User: The target is a MarR family transcriptional regulator from Eubacterium.

Target sequence: MENRRIIRDMHCVSNKLSRQLDNLLSTQGITHMQFAILSFITRSTNDGKDVFQKNLEISFDIRPSSVSSILSLMEEKKLIKRVSVKNDARLRKIILTKEGSKKYDDVHAKVIMFENKIKSLFSDDEIKVFFNVLDKLYDYTEE

Starting nanobody, numbered sequentially along its chain: DVQLVESGGGLVQPGGSLRLSCAASESTFSSYTMAWYRQGPGEQRELVAVIGRHGSAGYADSVKGRFTISRDNAKNMVYLLMSNLRPEDTAVYYCNRLYFDPWGQGTQVTVSS

Here is the predicted structure of the unmutated complex.
């Protein structure tokens, strides 16, 4: 067996998979972050929770100006809109438009199939071992 | 708790068609992405098709062009129209919300010459 290096090989595979996902998303006209925001809003709405810009800043650990820029582009694409909150006109919650909700569903179906192709490379036992290994690495990095 | 009941399976000749149905007991069914899975003899369960809340569908490569997933949210139903069936499509077919719910009993599809 050649000498395998855990950090380098994981980084290489992660980059290649991320590129394939980014290519998929670009064919759908959205970026990875835009898709992540659509997903966040969808999950929050299903839970009956309002979404504000601060929620995105915290959840994605990104600067307010970066979130604001991303939201402005998504609003221009008619994927989201900002609406006033009852009793506080200065607070604006972020909701999906009908177009945004449909866009999310279209893209999400393709992402599910992309993930499923990857999972199909492995047996159930291999998947269990894979995630057990990842859990050990996660625990190691959590000092 | 959501109860899912699969039906419509049977014995069919190669090249034939079947329409599977999945009935849900809960009216919030329309809020979820739904999926069909299958498990052949001695095989692992595999994802066959998904359908989003607005009807957007995705298919495994093995069935693309032959199977059509659809939903009727008013009736809390999901369907799988299987056309041009092959012996390798022989499996128990399961309907589920994507990612997590108790599995139903499934419905057997047997394609034999």
């Amino acid at each position: 067996m050649e000498n395998r290096r855990i950090i380098r090989d994981m980084h290489c595979v992660s980059n290649k998979l991320s590129r394939q996902l980014d290519n998929l998303l670009s064919t759908q006209g959205i970026t990875h972050m835009q898709f992540a925001i659509l997903s966040f809003i969808t999950r929050s709405t299903n839970d009956g929770k309002d979404v504000f810009q601060k929620n995105l800043e915290i959840s994605f650990d990104i600067r307010p100006s970066s979130v604001s820029s991303i939201l402005s582009l998504m609003e221009e694409k008619k994927l989201i809109k900002r609406v006033s909150v009852k009793n506080d006109a200065r607070l604006r919650k972020i909701i999906l438009t009908k177009e945004g909700s449909k866009k999310y569903d279209d893209v999400h179906a393709k992402v599910i199939m992309f993930e499923n192709k990857i999972k199909s490379l492995f047996s159930d036992d291999e998947i269990k071992v894979f995630f057990n290994v990842l859990d050990k690495l996660y625990d190691y990095t959590e000092e | 708790d959501v109860q899912l009941v699969e039906s419509g399976g049977g014995l069919v000749q190669p090249g034939g068609s079947l329409r599977l149905s999945c009935a849900a007991s809960e009216s919030t069914f329309s809020s979820y992405t739904m999926a069909w899975y299958r498990q052949g003899p001695g095989e692992q369960r595999e994802l066959v098709a998904v359908i989003g809340r607005h009807g957007s569908a995705g298919y495994a490569d093995s069935v693309k062009g032959r199977f059509t997933i659809s939903r009727d949210n008013a009736k809390n139903m999901v369907y799988l129209l299987m056309s041009n069936l092959r012996p390798e499509d022989t499996a128990v077919y399961y309907c589920n919300r994507l990612y997590f719910d108790p599995w139903g009993q499934g419905t057997q599809v047997t394609v034999s010459s």

All structures and effects here come from computation rather than experiment.

Is L98Q, in the binder's CDR3, likely to make it stickier toward the target?

Advisor: No, likely far less sticky. Binder L98 rests against I112 on a target helix, and with glutamine there the complex has no reliable predicted arrangement. A polar amide is probably a poor partner for the hydrophobic isoleucine. The starting design remains the parent sequence.

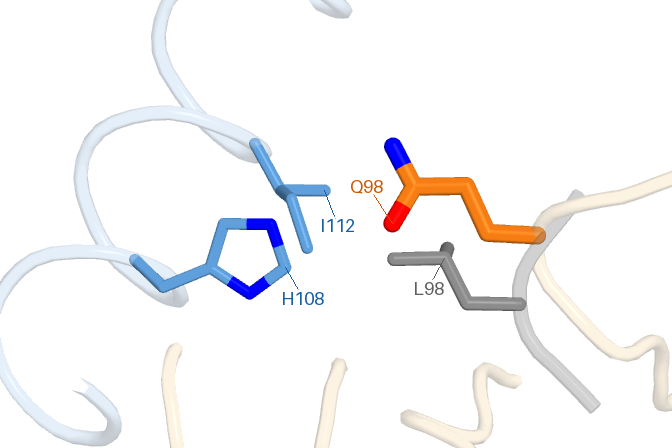
L98Q near target H108 and I112, with the old side chain gray, the new one orange and target residues blue. Here and below, any dashes link polar atoms that lie close in one sampled model; some don't hold up in repeat predictions, and the text doesn't count them.

User: Is Y99D, next door in CDR3, harmful or helpful to the complex?

Advisor: Helpful, the predictions say. Binder Y99 only grazes target I112, and D99 has no consistent partner on the target, so the contacts don't explain the gain. The aromatic ring appears dispensable, and Y99D joins the parent sequence.

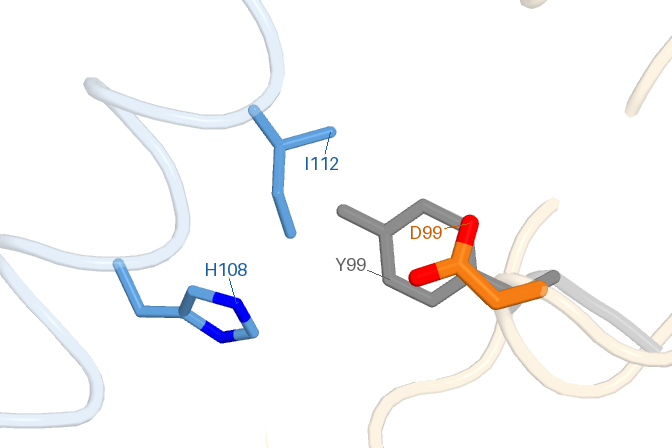
Y99D with target H108 and I112.

User: Real talk, is combining T33S in CDR1 with G52D and R53G in CDR2 bad news for binding?

Advisor: Yes, predicted binding suffers badly, and no dependable pose emerges. Binder T33 lightly touches target H108 and I112, while G52 brushes target D105. Binder R53 forms a salt bridge with D105 and a hydrogen bond to target S101. Removing that positive charge while adding an acid near D105 could cause repulsion, but this candidate doesn't separate the mutations.

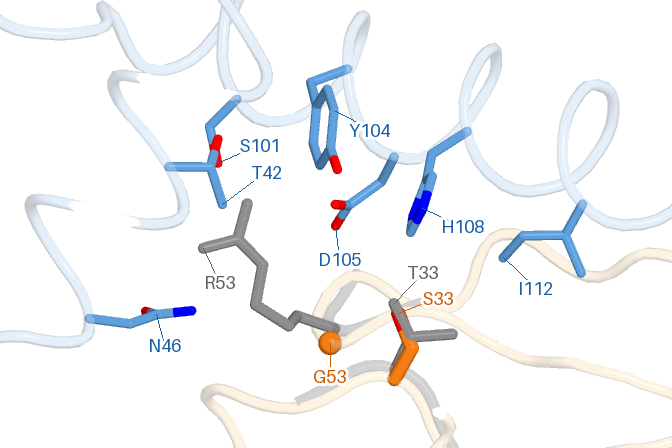
R53G and T33S laid onto the parent's pose, with target S101, D105, H108 and I112.

User: Does R53K on its own reduce how well the binder holds onto the target?

Advisor: No, the modelled hold becomes firmer. Lysine gives up arginine's salt bridge and packing with target D105 and its hydrogen bond to S101, keeping the backbone bond to D105. Meanwhile, the backbones of binder G55 and S56 gain hydrogen bonds to D105. The slimmer side chain may let the loop settle around that carboxylate. R53K is carried forward.

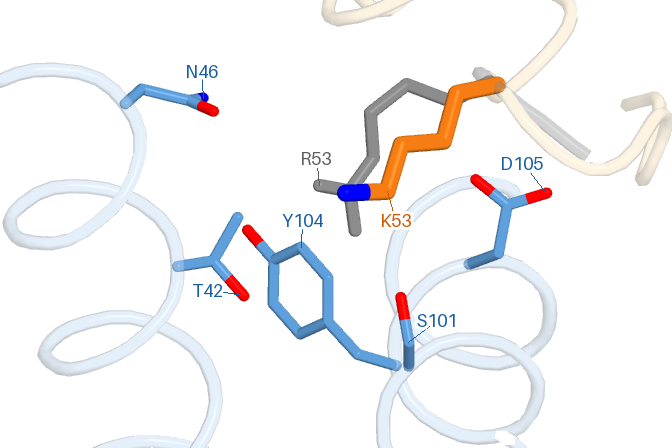
R53K with target S101, Y104 and D105.

User: Say whether S56K, also in CDR2, raises binding.

Advisor: It doesn't; it sharply lowers predicted binding. Binder S56 nestles against target D105 and D106, hydrogen bonding to both and to K102. The lysine candidate cannot be placed with confidence. Although the acids might seem to welcome a positive charge, lysine is probably too long for this spot and may also repel K102.

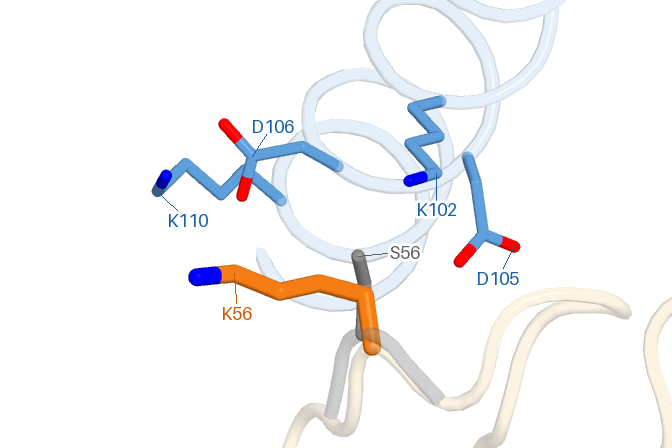
S56K among target K102, D105, D106 and K110.

User: Answer with up, down, or flat: how does A57T in CDR2 affect binding?

Advisor: Flat, as computed. Alanine and threonine both just skim target A109, so the added hydroxyl and methyl seem to find little to do. The parent sequence keeps A57.

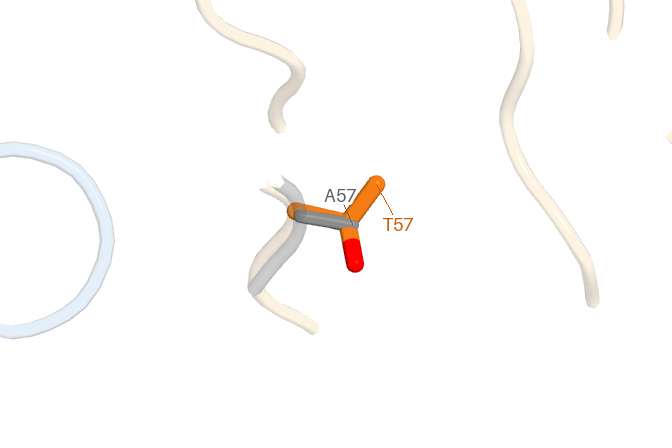
A57T, with no target residue close enough to be drawn.

User: Is G58L in CDR2 likely to make the binder stickier?

Advisor: No, likely much less sticky. Glycine hardly reaches target A109 and M113, whereas leucine presses on both and on K110, and binder L47 and D99 gain contact with target I112. However, binder V50 leaves I112, and the H54 and G55 backbones lose their hydrogen bonds to target D105. The bulk seems to shift the binder, trading well-aligned bonds for less useful packing.

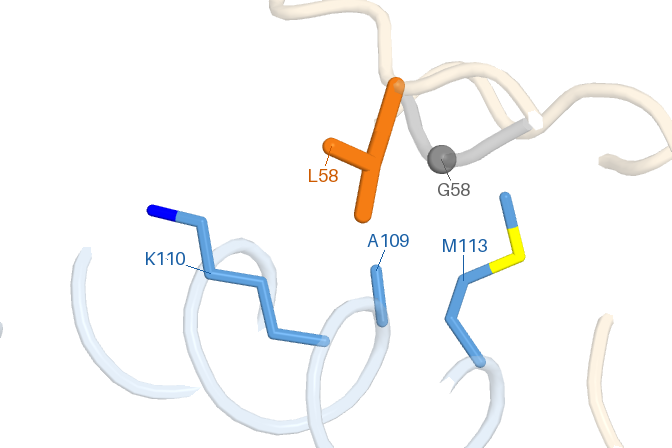
G58L with target A109, K110 and M113.

User: Are Y32L and T33N in CDR1, together with L98N in CDR3, harmful or helpful?

Advisor: Very harmful in the prediction, which yields no trustworthy complex. Binder Y32 has only glancing contact with target N46, as does T33 with H108 and I112, while L98 packs against I112. Putting an amide at 98 echoes L98Q and is a plausible cause, though the CDR1 mutations may contribute.

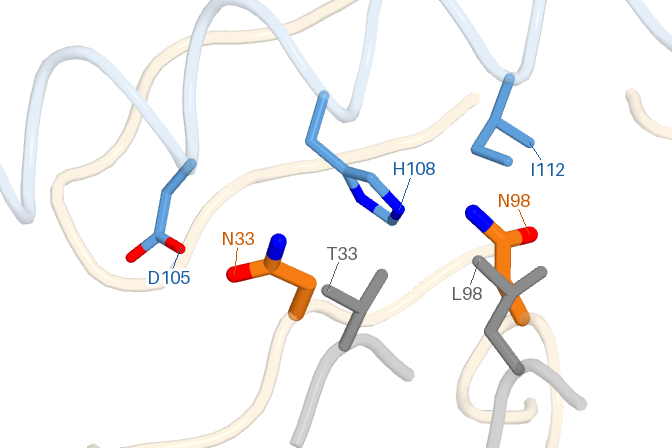
T33N and L98N with target D105, H108 and I112.

User: Is T33I alone bad news for binding?

Advisor: Yes, binding is expected to suffer. Isoleucine turns threonine's faint touch on target H108 and I112 into real packing, so the contacts alone don't account for the decline. The larger side chain may crowd this spot, or the hydroxyl may be missed. T33 stays.

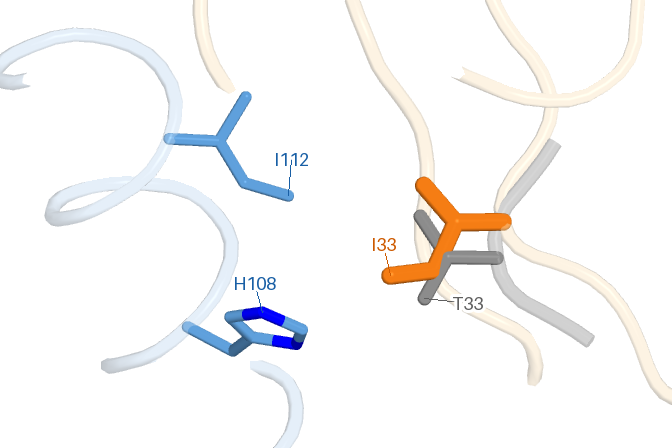
T33I beside target H108 and I112.

User: Do H54L, S56G and A57L, all in CDR2, together reduce the binder's hold?

Advisor: No, the predicted hold becomes firmer. Binder L54 loses histidine's hydrogen bond to target S101 but still lies against S101, K102 and D105, and its backbone now bonds to K102 as well as D105. G56 sheds serine's side-chain contacts while keeping its backbone bond to D105. The L57 backbone gains a bond to target K110, although binder V50 loses contact with I112.

The loop may now fit the helix more closely through its main chain, but this candidate alone cannot assign the credit. All three mutations enter the parent sequence.

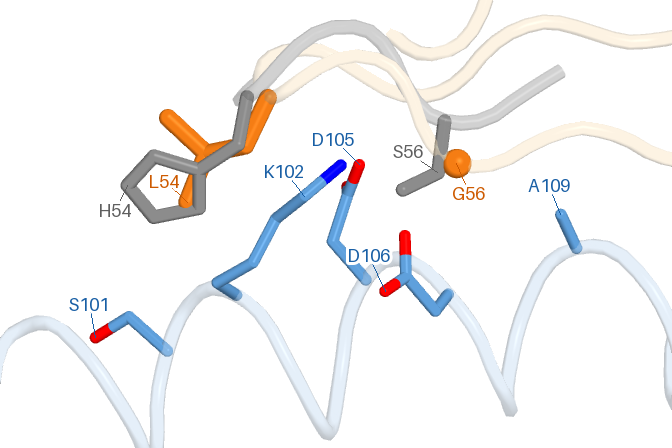
H54L and S56G with target S101, K102, D105, D106 and A109.

User: Say whether L54W raises binding.

Advisor: It doesn't; it lowers computed binding. Tryptophan keeps leucine's packing on target S101, K102 and D105 and extends to target K98. The backbone bond to D105 survives, but the one to K102 disappears, suggesting that the large ring nudges the loop out of place.

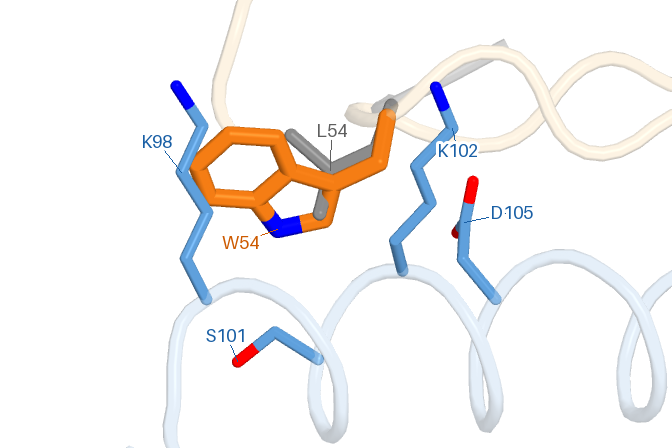
L54W with target K98, S101, K102 and D105.

User: Up, down, or flat: how does the candidate with L54P, G56Y and L57F affect binding?

Advisor: Far down, by prediction, with no convincing pose. In the parent sequence, these residues use their backbones to bond with target K102, D105 and K110. Proline removes a backbone NH, tyrosine fills the space that glycine leaves open, and phenylalanine adds bulk. Any of them could disturb the loop.

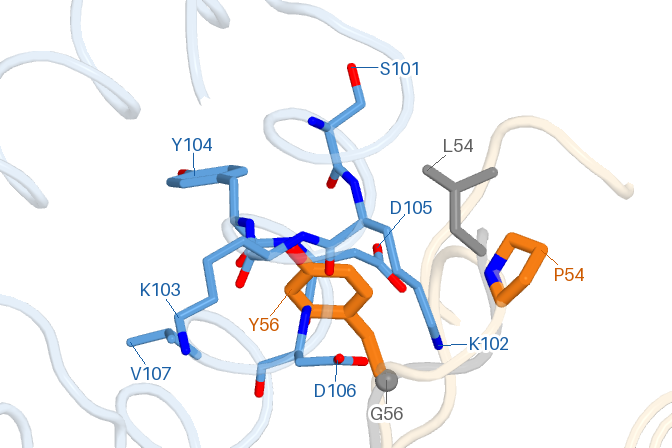
G56Y and L54P laid onto the parent's pose, with target S101, K102, D105 and D106.

User: Is G56R by itself likely to make the binder stickier?

Advisor: No, likely far less sticky. Binder G56 offers a backbone hydrogen bond to target D105, and with arginine the binder finds no clear placement. As with lysine here, a long, positively charged side chain probably cannot fit where the loop approaches the helix.

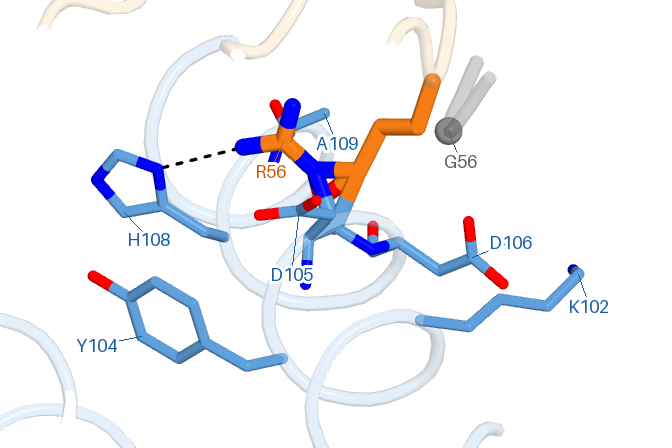
G56R with target K102, D105, D106 and A109.

User: Is T33S in CDR1, combined with L57F and Y59P in CDR2, harmful or helpful?

Advisor: Strongly harmful as modelled, leaving the pose uncertain. Binder T33 and Y59 only brush target I112 and M113, respectively, while the L57 backbone bonds to target K110. Proline could distort the strand leaving CDR2, but T33S and L57F also appear in other poorly faring candidates, and none of the three is tested alone.

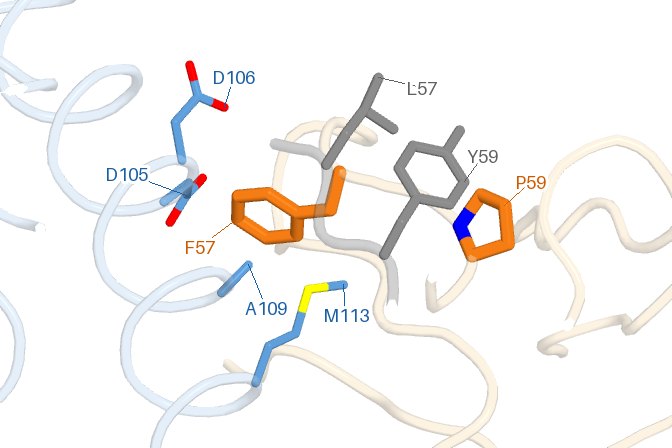
L57F and Y59P with target D105, D106, A109 and M113.

User: Real talk, is G52P in CDR2 bad news for binding?

Advisor: Yes, predicted binding suffers greatly, and no well-defined complex results. Binder G52 scarcely contacts target D105, but it leads into the stretch whose backbone surrounds that residue. Glycine can adopt angles that proline cannot, so its role is plausibly to shape the turn.

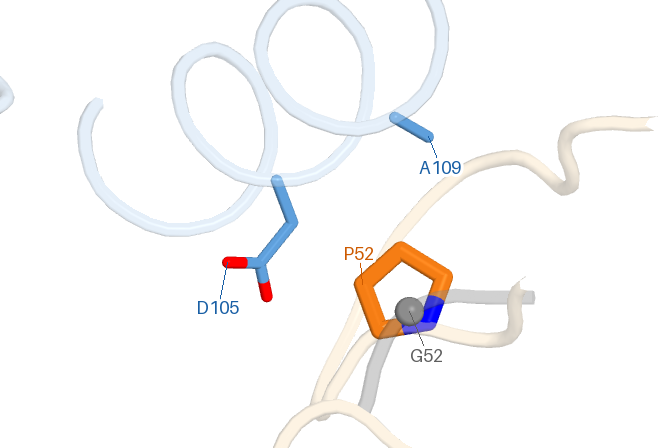
G52P near target D105 and A109.

User: Do L57V and Y59F in CDR2, plus L98K in CDR3, reduce the binder's hold?

Advisor: No, the computed hold is essentially unaffected. V57 retains the backbone bond to target K110, F59 still grazes M113, and binder K98 packs against target I112 as leucine does. Lysine's long hydrocarbon stem may stand in for leucine better than glutamine can. Elsewhere, binder V50 regains I112, while framework Q44 loses its packing on target S123 and its bond to the D124 backbone. The parent sequence is unchanged.

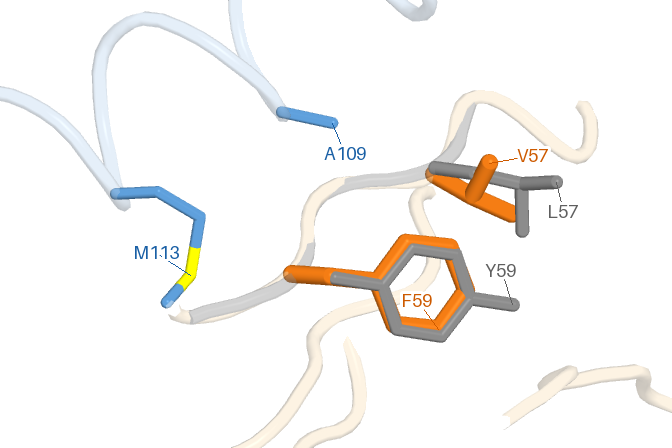
L57V and Y59F with target A109 and M113.

User: Say whether L57V alone raises binding.

Advisor: It doesn't; predicted binding is flat. The bond to target K110 persists, as suits an interaction made by the backbone. Binder V50 again gains target I112 and Q44 again loses S123 and D124, so L57V is enough to produce that trade. This also suggests that Y59F and L98K together have little net effect. L57 stays.

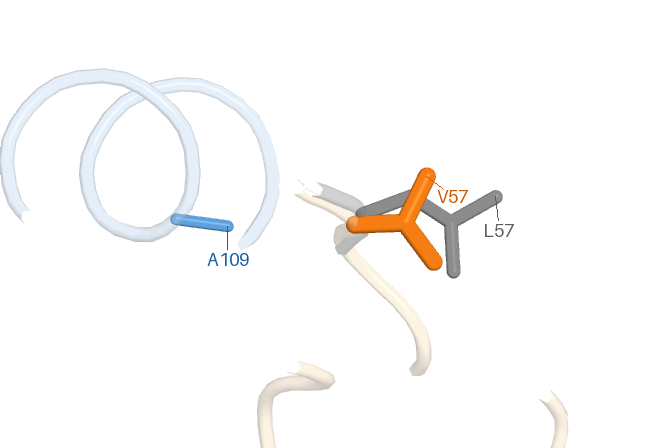
L57V near target A109.

User: Up, down, or flat: how does G56S, restoring the original serine, affect binding?

Advisor: Down, in the predictions. Serine keeps the backbone bond to target D105, adds hydrogen bonds to K102, D105 and D106, and packs against both acids. Yet binder L57 loses its backbone bond to target K110, so even a small side chain may hold the loop away from its preferred fit. This reversal shows that glycine is favored in the present loop.

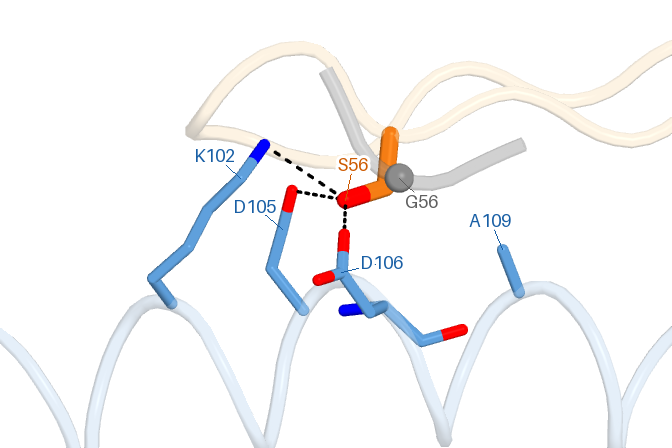
G56S with target K102, D105, D106 and A109.

User: Which design comes out best overall?

Advisor: The one carrying R53K, H54L, S56G, A57L and Y99D. It is predicted to bind far better than the starting nanobody, and its interface is modelled with confidence.

Final sequence: DVQLVESGGGLVQPGGSLRLSCAASESTFSSYTMAWYRQGPGEQRELVAVIGKLGGLGYADSVKGRFTISRDNAKNMVYLLMSNLRPEDTAVYYCNRLDFDPWGQGTQVTVSS

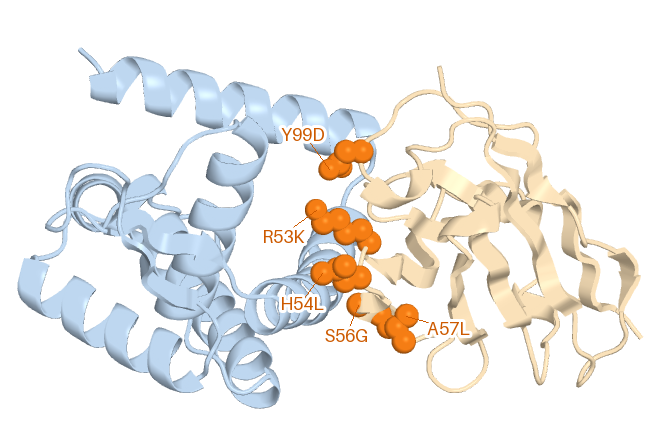
The whole final complex, with the target pale blue, the binder pale orange and side chains that differ from the start as orange spheres.

User: What does this target want from a binder?

Advisor: The predictions favor a CDR2 loop that meets the target's helix with its backbone. Binder residues 53 to 56 hydrogen bond to target D105, with L54 also reaching K102 and L57 reaching K110. The preferred side chains seem to be those that permit this fit: glycine at 52, 56 and 58, lysine over arginine at 53, leucine over tryptophan at 54, and either leucine or valine at 57.

Further along, the target's A109, I112 and M113 suit hydrocarbon surfaces. Binder V50 covers A109 and M113, L47 meets M113 and N116, and L98 covers I112, where lysine also appears tolerable. In the framework, binder D61 forms a salt bridge with target K117, and Q44 touches S123 and D124, though neither is tested by mutation. Aspartate is favored over tyrosine at binder 99, without an evident contact to explain it.

The predictions argue against proline at binder 52, added bulk at 33, 54, 56 or 58, and an amide side chain at 98. Extra contacts are not in themselves a gain here, especially when they cost CDR2 its backbone hydrogen bonds.